# A helical minibinder against an aspartate aminotransferase family protein

An arginine on a strand of the target offers a binder two kinds of surface: a hydrocarbon stem to pack against and a charged tip to pair with. The target is an aspartate aminotransferase family protein from Actinomycetota, possibly a single domain of it, and the binder is an 85-residue minibinder. Every structure and outcome described here was computed, and none was measured.

Target sequence: MEQTLAVAAGAEEAIGRLDYVEMVRPRQLSVVTFRRIGWTPQEYQEWSESLLRAHFAFVTPTRHGEETVARFAIVNPRTTREDIVAILETMA

Starting binder: SNSPADQAMKQYFFNRVRAIFVNAIENDVKDKKIAKKLIKKVLKKIKKFYKETDYDSKDEKKFMEKLGPFMKKTFKLIDDVAANQ

Predicted complex (target, then binder):
């Protein structure tokens, strides 16, 4: 079972390798805040609503300054890096 | 479930939830008086939710269906306070 902090670090690393997302600030414990490049607030809203309620991460858009951005809150110790990569792929 | 393993897992979830929200408040709520007050309020909400919500490892989906809305509401409370200071 991976710890939530290790999975969050892996999420940060995966975001750093993708060209359509980027971190907006260093992760804070198991909360990962990042943007999907070019998305509007409506696109974040539709994306977060279209995701099945994830048993492994909670996706809640938030504000970074005046910008709407994505936020993962990883609390389930059973969450894997594969789970996170799958969510990121829905954002491509 | 009252099993020791289920109670330990429930405690782990709420330790994580507590840490996440306290950290978010400390980072996002600039006025320290407001932040301390909000932390106390959020800790009370977490304690109440912990006492009222059952965790059963055989049906973790049911627990997550309750935890999800709680997390969303609590983040919204924090975000609203941060935006309004």
């Amino acid at each position: 079972m991976e710890q939530t902090l290790a999975v969050a670090a892996g999420a940060e690393e995966a975001i750093g390798r993708l060209d359509y997302v980027e971190m907006v600030r260093p992760r804070q414990l198991s909360v990962v805040t990042f943007r999907r490049i070019g998305w509007t607030p409506q696109e974040y809203q539709e994306w977060s609503e279209s995701l099945l309620r994830a048993h492994f991460a909670f996706v809640t858009p938030t504000r970074h300054g005046e910008e709407t951005v994505a936020r993962f809150a990883i609390v389930n110790p059973r969450t894997t890096r594969e789970d996170i990569v799958a969510i990121l792929e829905t954002m491509a | 479930s009252n099993s020791p393993a289920d109670q330990a897992m429930k405690q782990y979830f709420f330790n994580r939830v507590r840490a996440i929200f306290v950290n978010a408040i400390e980072n996002d709520v600039k006025d320290k008086k407001i932040a301390k007050k909000l932390i106390k309020k959020v800790l009370k909400k977490i304690k109440k939710f912990y006492k009222e919500t059952d965790y059963d490892s055989k049906d973790e989906k049911k627990f997550m269906e309750k935890l999800g809305p709680f997390m969303k509401k609590t983040f919204k409370l924090i975000d609203d306070v941060a935006a309004n200071q």

That arginine is Arg71. In the starting model, binder helix 3 met it with both Phe75 and Asp79, while the binder's Met64, Leu67 and Met71 lay against target Phe58. Helix 1 ran from the target's Val75–Pro77 loop, past Val31, to Arg25. Each candidate was made from the current lead, initially this starting design, and compared with it.

## F13H and F75I

The first candidate combined F13H with F75I and came out far behind in the prediction. Binder Phe13 had covered target Val75, Asn76 and Pro77, while binder Phe75 lay against Arg71 and Ala73. No reliable pose emerged. Histidine is more polar than phenylalanine and isoleucine lacks its flat face, so either substitution could have spoiled the packing.

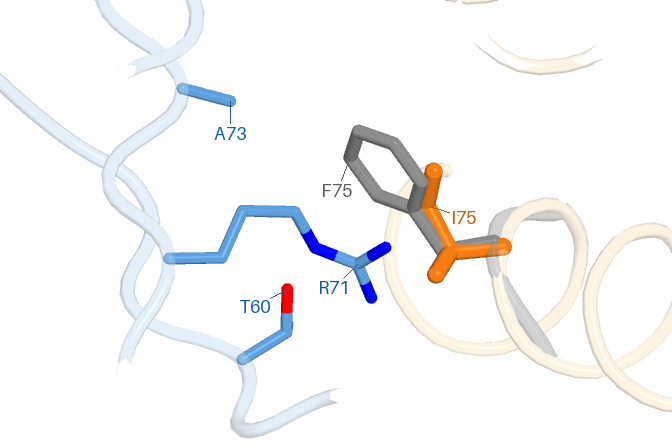
F75I overlaid on the earlier pose near Thr60, Arg71 and Ala73, with the old side chain gray, the new one orange and target residues blue. Dashes in these pictures mark polar contacts in a single prediction; only those that persist from model to model count as bonds in the text.

## D28S and Y55E

With D28S and Y55E, predicted binding was much weaker. Binder Asp28, on helix 1, had formed a salt bridge with target Arg25, and the binder's loop residue Tyr55 had only grazed Arg78. The candidate could not be placed with confidence. Serine cannot supply the lost charge, which is a plausible cause, although Y55E may have contributed.

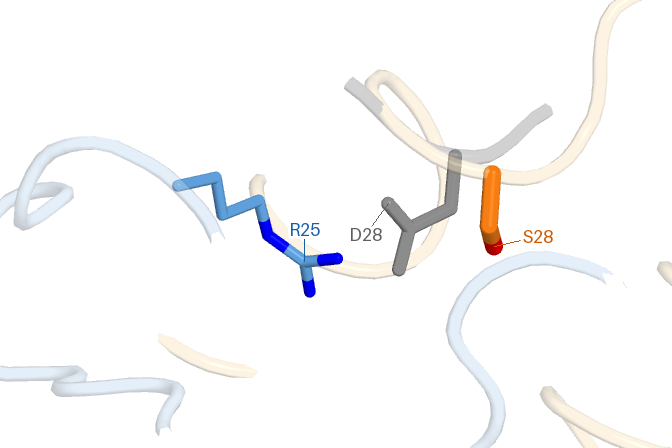
D28S beside target Arg25.

## M64E and D79L

The helix 3 pair M64E and D79L was predicted to destabilize the complex. Met64 had rested on target His55 and Phe58, while Asp79 hydrogen-bonded to Thr62 and paired with Arg71. The new arrangement was uncertain. The candidate put charge at a packing position and hydrocarbon at a polar one, and either mismatch might explain the result.

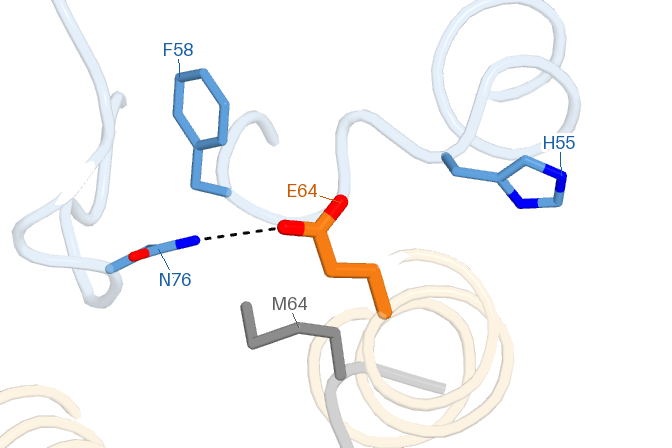
M64E with target His55, Phe58 and Asn76.

## D79Q

D79Q alone came out behind in the prediction, and the model gave no dependable pose. Glutamine can still make hydrogen bonds, but it cannot replace the aspartate's salt bridge to target Arg71. This suggested that polarity was not enough at binder position 79 and that the negative charge mattered.

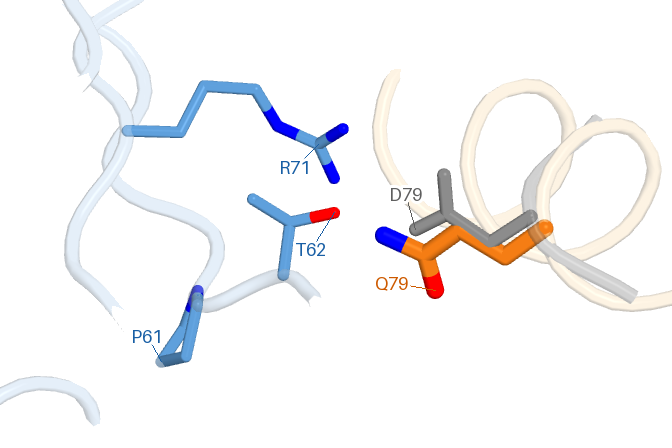
D79Q overlaid on the earlier pose, near target Pro61, Thr62 and Arg71.

## D28E

D28E left predicted binding essentially unchanged. Glutamate formed the same salt bridge with target Arg25 that aspartate had, so this flexible loop arginine apparently accommodated either length of acid. The current lead kept Asp28.

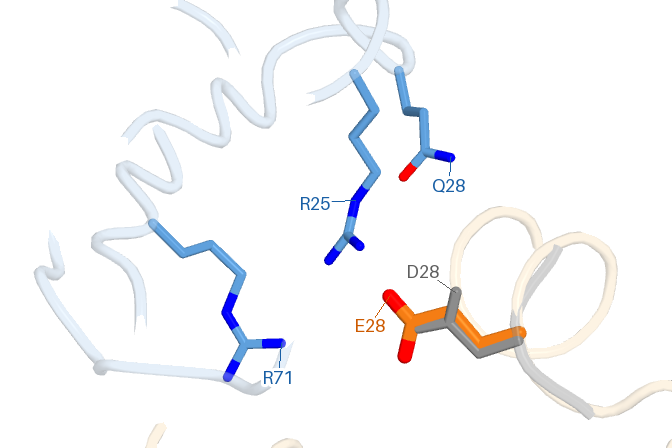
D28E with target Arg25, Gln28 and Arg71.

## P69L

The P69L candidate came out level with the current lead in the prediction. Neither proline nor leucine at this helix 3 position made a lasting contact with the target. Binder Met71 picked up packing against target Val75, but without evident benefit, and the substitution was not kept.

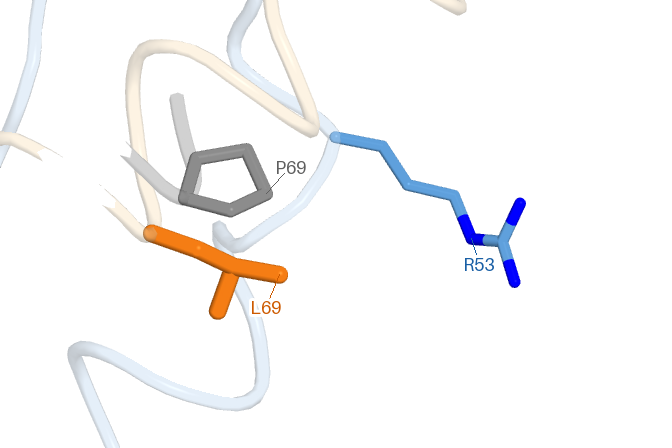
P69L near target Arg53.

## R16A

Predicted binding was weaker with R16A. Binder Arg16, on helix 1, had packed against target Val75, and with alanine there the pose became uncertain. A lone methyl group probably offered too little surface to cover the valine. The starting design remained the current lead.

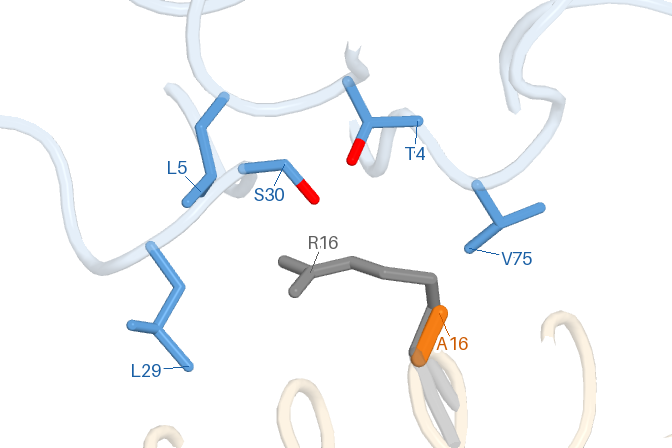
R16A overlaid on the earlier pose, among target Thr4, Leu5, Leu29, Ser30 and Val75.

## N15D and A24Q

Together, N15D and A24Q were predicted to stabilize the complex, and this candidate became the current lead. Position 15 of helix 1 had no persistent target contact before or after. Where Ala24 had also had none, Gln24 now brushed target Arg25, Gln28, Val31 and Arg71. A longer, neutral polar side chain may suit that largely polar patch, but the contacts were light and neither substitution was tested alone.

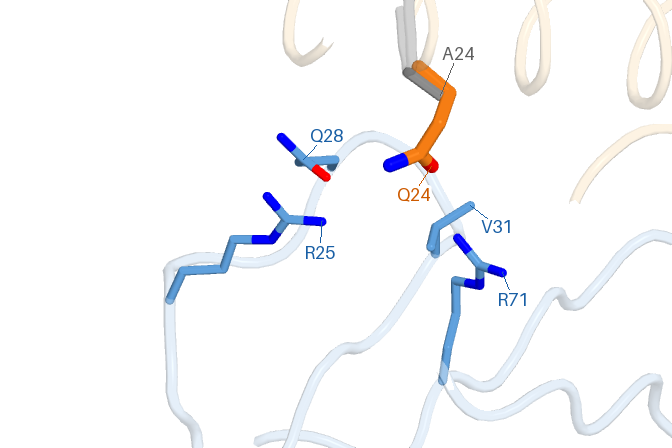
A24Q with target Arg25, Gln28, Val31 and Arg71.

## I20D and D79W

The candidate carrying I20D and D79W fell far behind in the prediction. Binder Ile20 had packed on the target's strand residue Val31, and Asp79 had held Thr62 and Arg71. No convincing pose remained. Both substitutions looked costly, since one set a carboxylate against a hydrophobic surface and the other replaced a charged partner with a bulky ring.

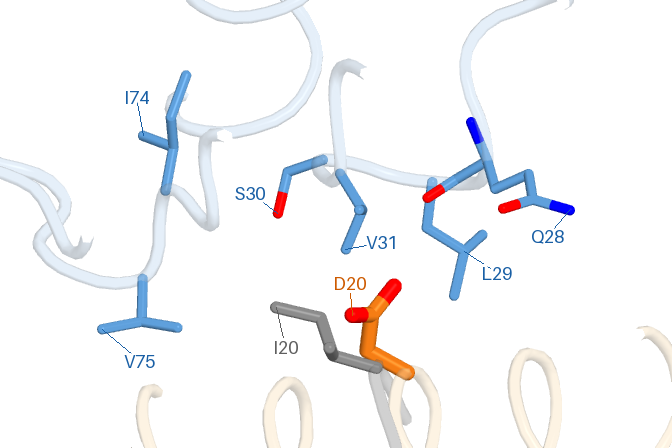
I20D overlaid on the earlier pose, near target Gln28, Leu29, Ser30, Val31, Ile74 and Val75.

## F13Y and Q24D

F13Y with Q24D was predicted to destabilize the complex severely, leaving the binder's placement unresolved. Tyrosine added a hydroxyl to the ring that had covered target Val75, Asn76 and Pro77, perhaps where there was no room or partner for it. Aspartate shortened and charged the side chain that had skimmed Arg25 and Arg71. Their effects could not be separated.

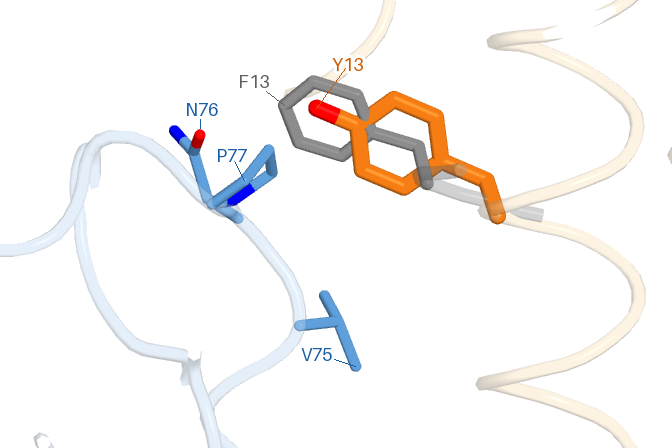
F13Y against target Val75, Asn76 and Pro77.

## V17L and D79K

Predicted binding was also much weaker with V17L and D79K. Binder Val17, on helix 1, had been at the edge of target Val75, and Asp79 had paired with Arg71. The model did not settle on a pose. Lysine would face the arginine with a like charge, making repulsion a likely explanation, though the larger leucine may also have crowded the interface.

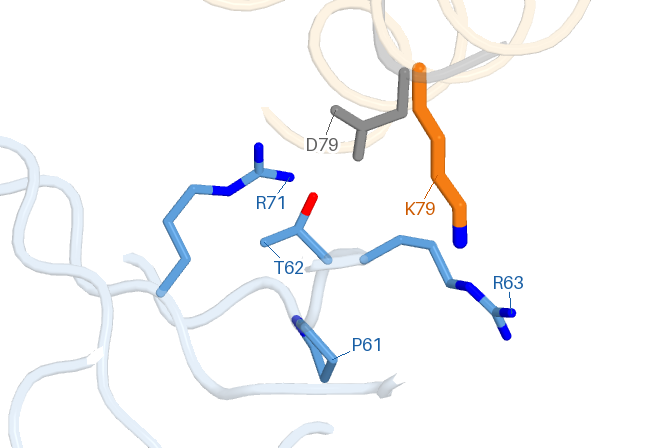
D79K overlaid on the earlier pose, near target Pro61, Thr62, Arg63 and Arg71.

## L67K

L67K came out behind in the prediction. Binder Leu67 had packed on target Phe58, whereas lysine only grazed Val75. Binder Met64 also lost its packing on His55 and Phe58, and Arg16 lost a salt bridge to target Glu2 that was present in the current lead. Binder Val17 gained packing on Val75, but on balance a charge seemed to unsettle this hydrophobic stretch of helix 3.

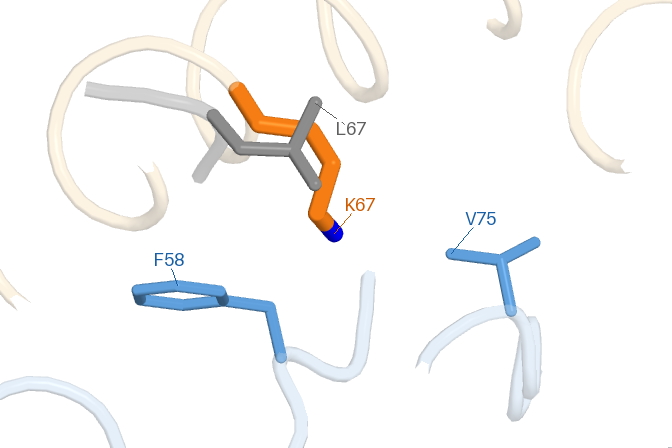
L67K with target Phe58 and Val75.

## Q24E

With Q24E, predicted binding was weaker. This was despite Glu24 turning the glutamine's light contacts into salt bridges with target Arg25 and Arg71, and binder Asn27 gaining a hydrogen bond to Gln28. Binder Arg16 lost its bridge to Glu2, but the contacts do not clearly explain the outcome. Both arginines already had acidic partners, so another carboxylate may not have repaid the cost of shedding its water.

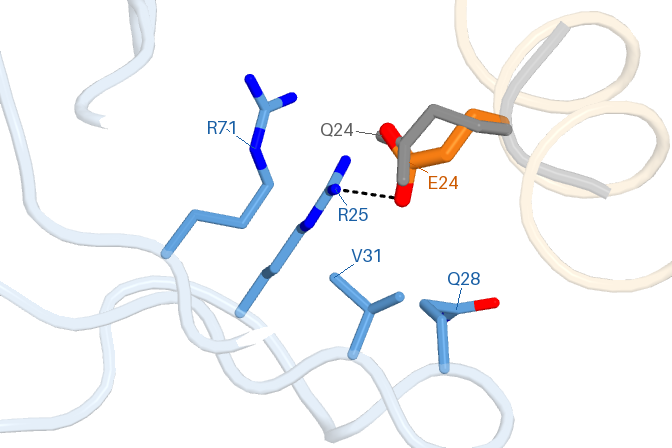
Q24E with target Arg25, Gln28, Val31 and Arg71.

## V17D and F75R

V17D and F75R put the candidate far behind in the prediction. Binder Val17 had lightly touched target Val75, and binder Phe75 had been lying on Thr60, Arg71 and Ala73. There was no trustworthy pose to inspect. An acid beside the target's valine and a positive charge beside its arginine were both plausible liabilities.

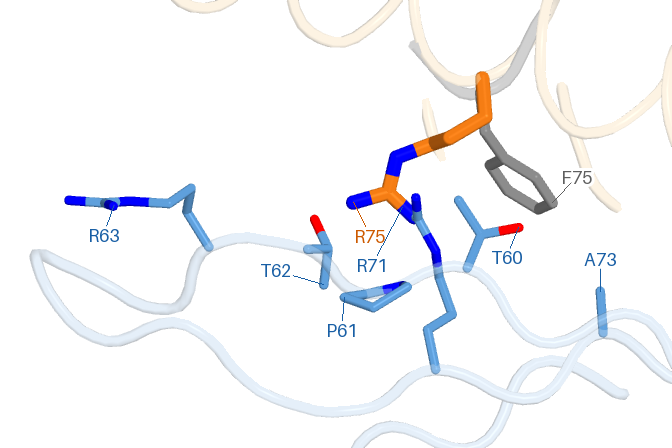
F75R overlaid on the earlier pose, near target Thr60, Pro61, Thr62, Arg63, Arg71 and Ala73.

## R16V and N27V

The helix 1 substitutions R16V and N27V came out ahead in the prediction, and both were carried forward. Arg16 had paired with target Glu2, hydrogen-bonded to Thr4 and packed on Val75. Valine gave up the polar contacts but kept Val75 and added Met1. Val27 only skimmed Arg25 and Gln28, where Asn27 had packed on Gln28. Taken with R16A, this suggested that position 16 needed nonpolar bulk more than charge, although N27V may account for some or all of the gain.

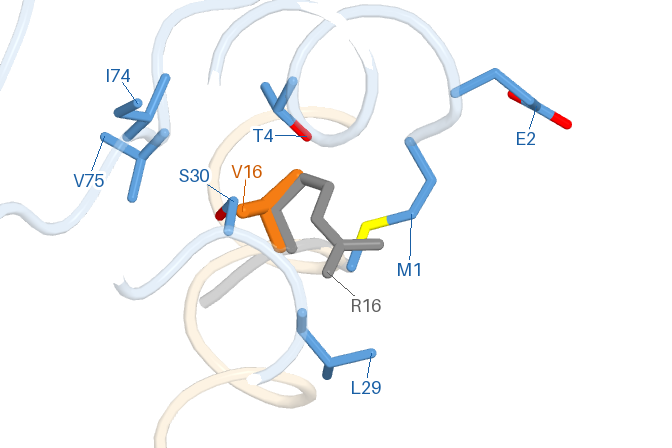
R16V among target Met1, Glu2, Thr4, Leu29, Ser30, Ile74 and Val75.

## F13M

F13M was predicted to stabilize the complex and gave a new current lead. Methionine kept the packing on target Val75 and Asn76 but not Pro77, and neighboring binder Tyr12 gained a hydrogen bond to the backbone of target Gln3. A flexible, nonpolar side chain may have let helix 1 settle more closely. That would also fit the earlier histidine and tyrosine candidates, which put rigid, more polar rings here, though each had a second substitution.

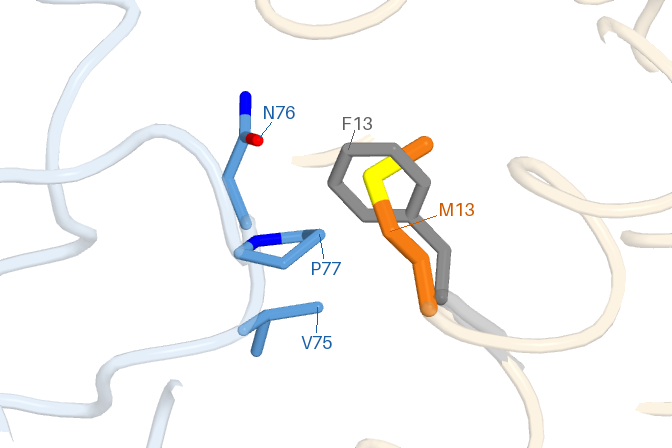
F13M against target Val75, Asn76 and Pro77.

## S57A, K72A and D79E

Predicted binding was stronger with S57A, K72A and D79E, and all three were kept. Binder loop position 57 still only grazed target Arg78, while position 72 exchanged a light touch on Thr60 for one on Arg71. Glu79 preserved the hydrogen bond to Thr62 and the salt bridge to Arg71, unlike the other replacements at 79 in retaining the negative charge.

Helix 3 also seemed to shift. Binder Lys61, Glu65 and Met71 gained packing on target Ala54, Arg53 and Val75, respectively. Meanwhile Met13 left Val75, Met64 left His55 and Met71 left Phe58. Glutamate's longer reach or the removal of Lys72 might have allowed this, but no substitution was isolated.

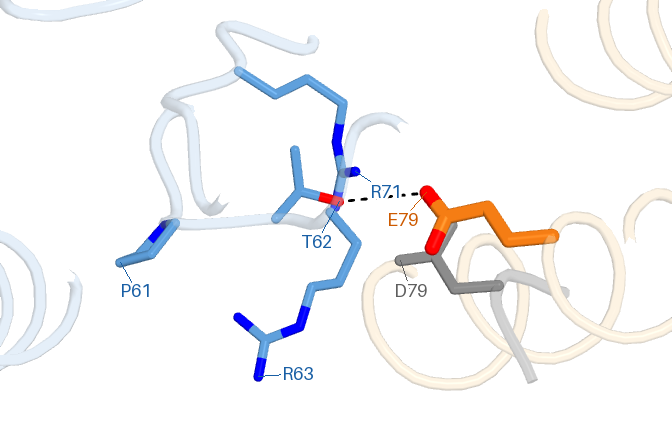
D79E with target Pro61, Thr62, Arg63 and Arg71.

## The final design

That last candidate was the best overall. It carried F13M, N15D, R16V, A24Q, N27V, S57A, K72A and D79E, and it came out far ahead of the starting design in the prediction, with a confidently modelled interface.

Final binder: SNSPADQAMKQYMFDVVRAIFVNQIEVDVKDKKIAKKLIKKVLKKIKKFYKETDYDAKDEKKFMEKLGPFMAKTFKLIEDVAANQ

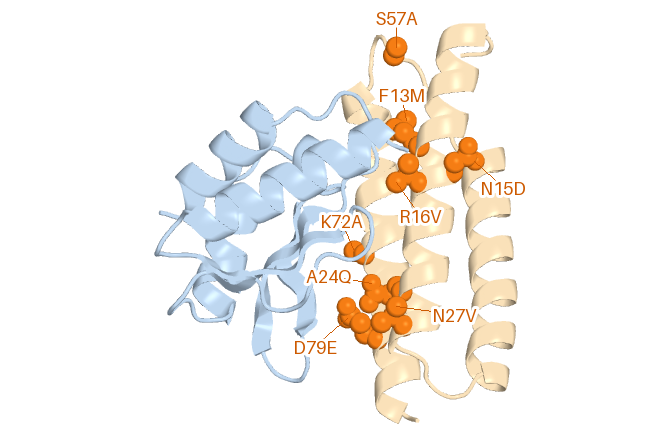
The final complex, with the target pale blue, the binder pale orange and side chains that differ from the start as orange spheres.

## What this target wants from a binder

The predictions favor a nonpolar face over the target's Val75–Pro77 loop, Val31 and Met1. On helix 1, that means methionine at 13, compact hydrophobic side chains at 16, 17 and 20, and Met9 and Tyr12 on Pro77. On helix 3, they favor keeping Met64 and Leu67, which ended on target Ala57, along with Met71 on Val75 and Phe75 across Val31, Arg71 and Ala73.

Around this face, the predictions favor acids in specific places. Binder position 79 needs a carboxylate for target Thr62 and Arg71, and position 28 accepts either acid opposite Arg25. Binder Glu60, which was never varied, held Asn76 and Arg78.

They disfavor removing the charge at 79, trimming 16 to alanine and putting lysine at 67. Less certainly, because those substitutions came in pairs, they argue against polar rings at 13 and charges at 17, 20, 64 or 75. A nearby arginine does not always call for an acid: at position 24, neutral glutamine was predicted to bind better than glutamate, despite the salt bridges that glutamate formed.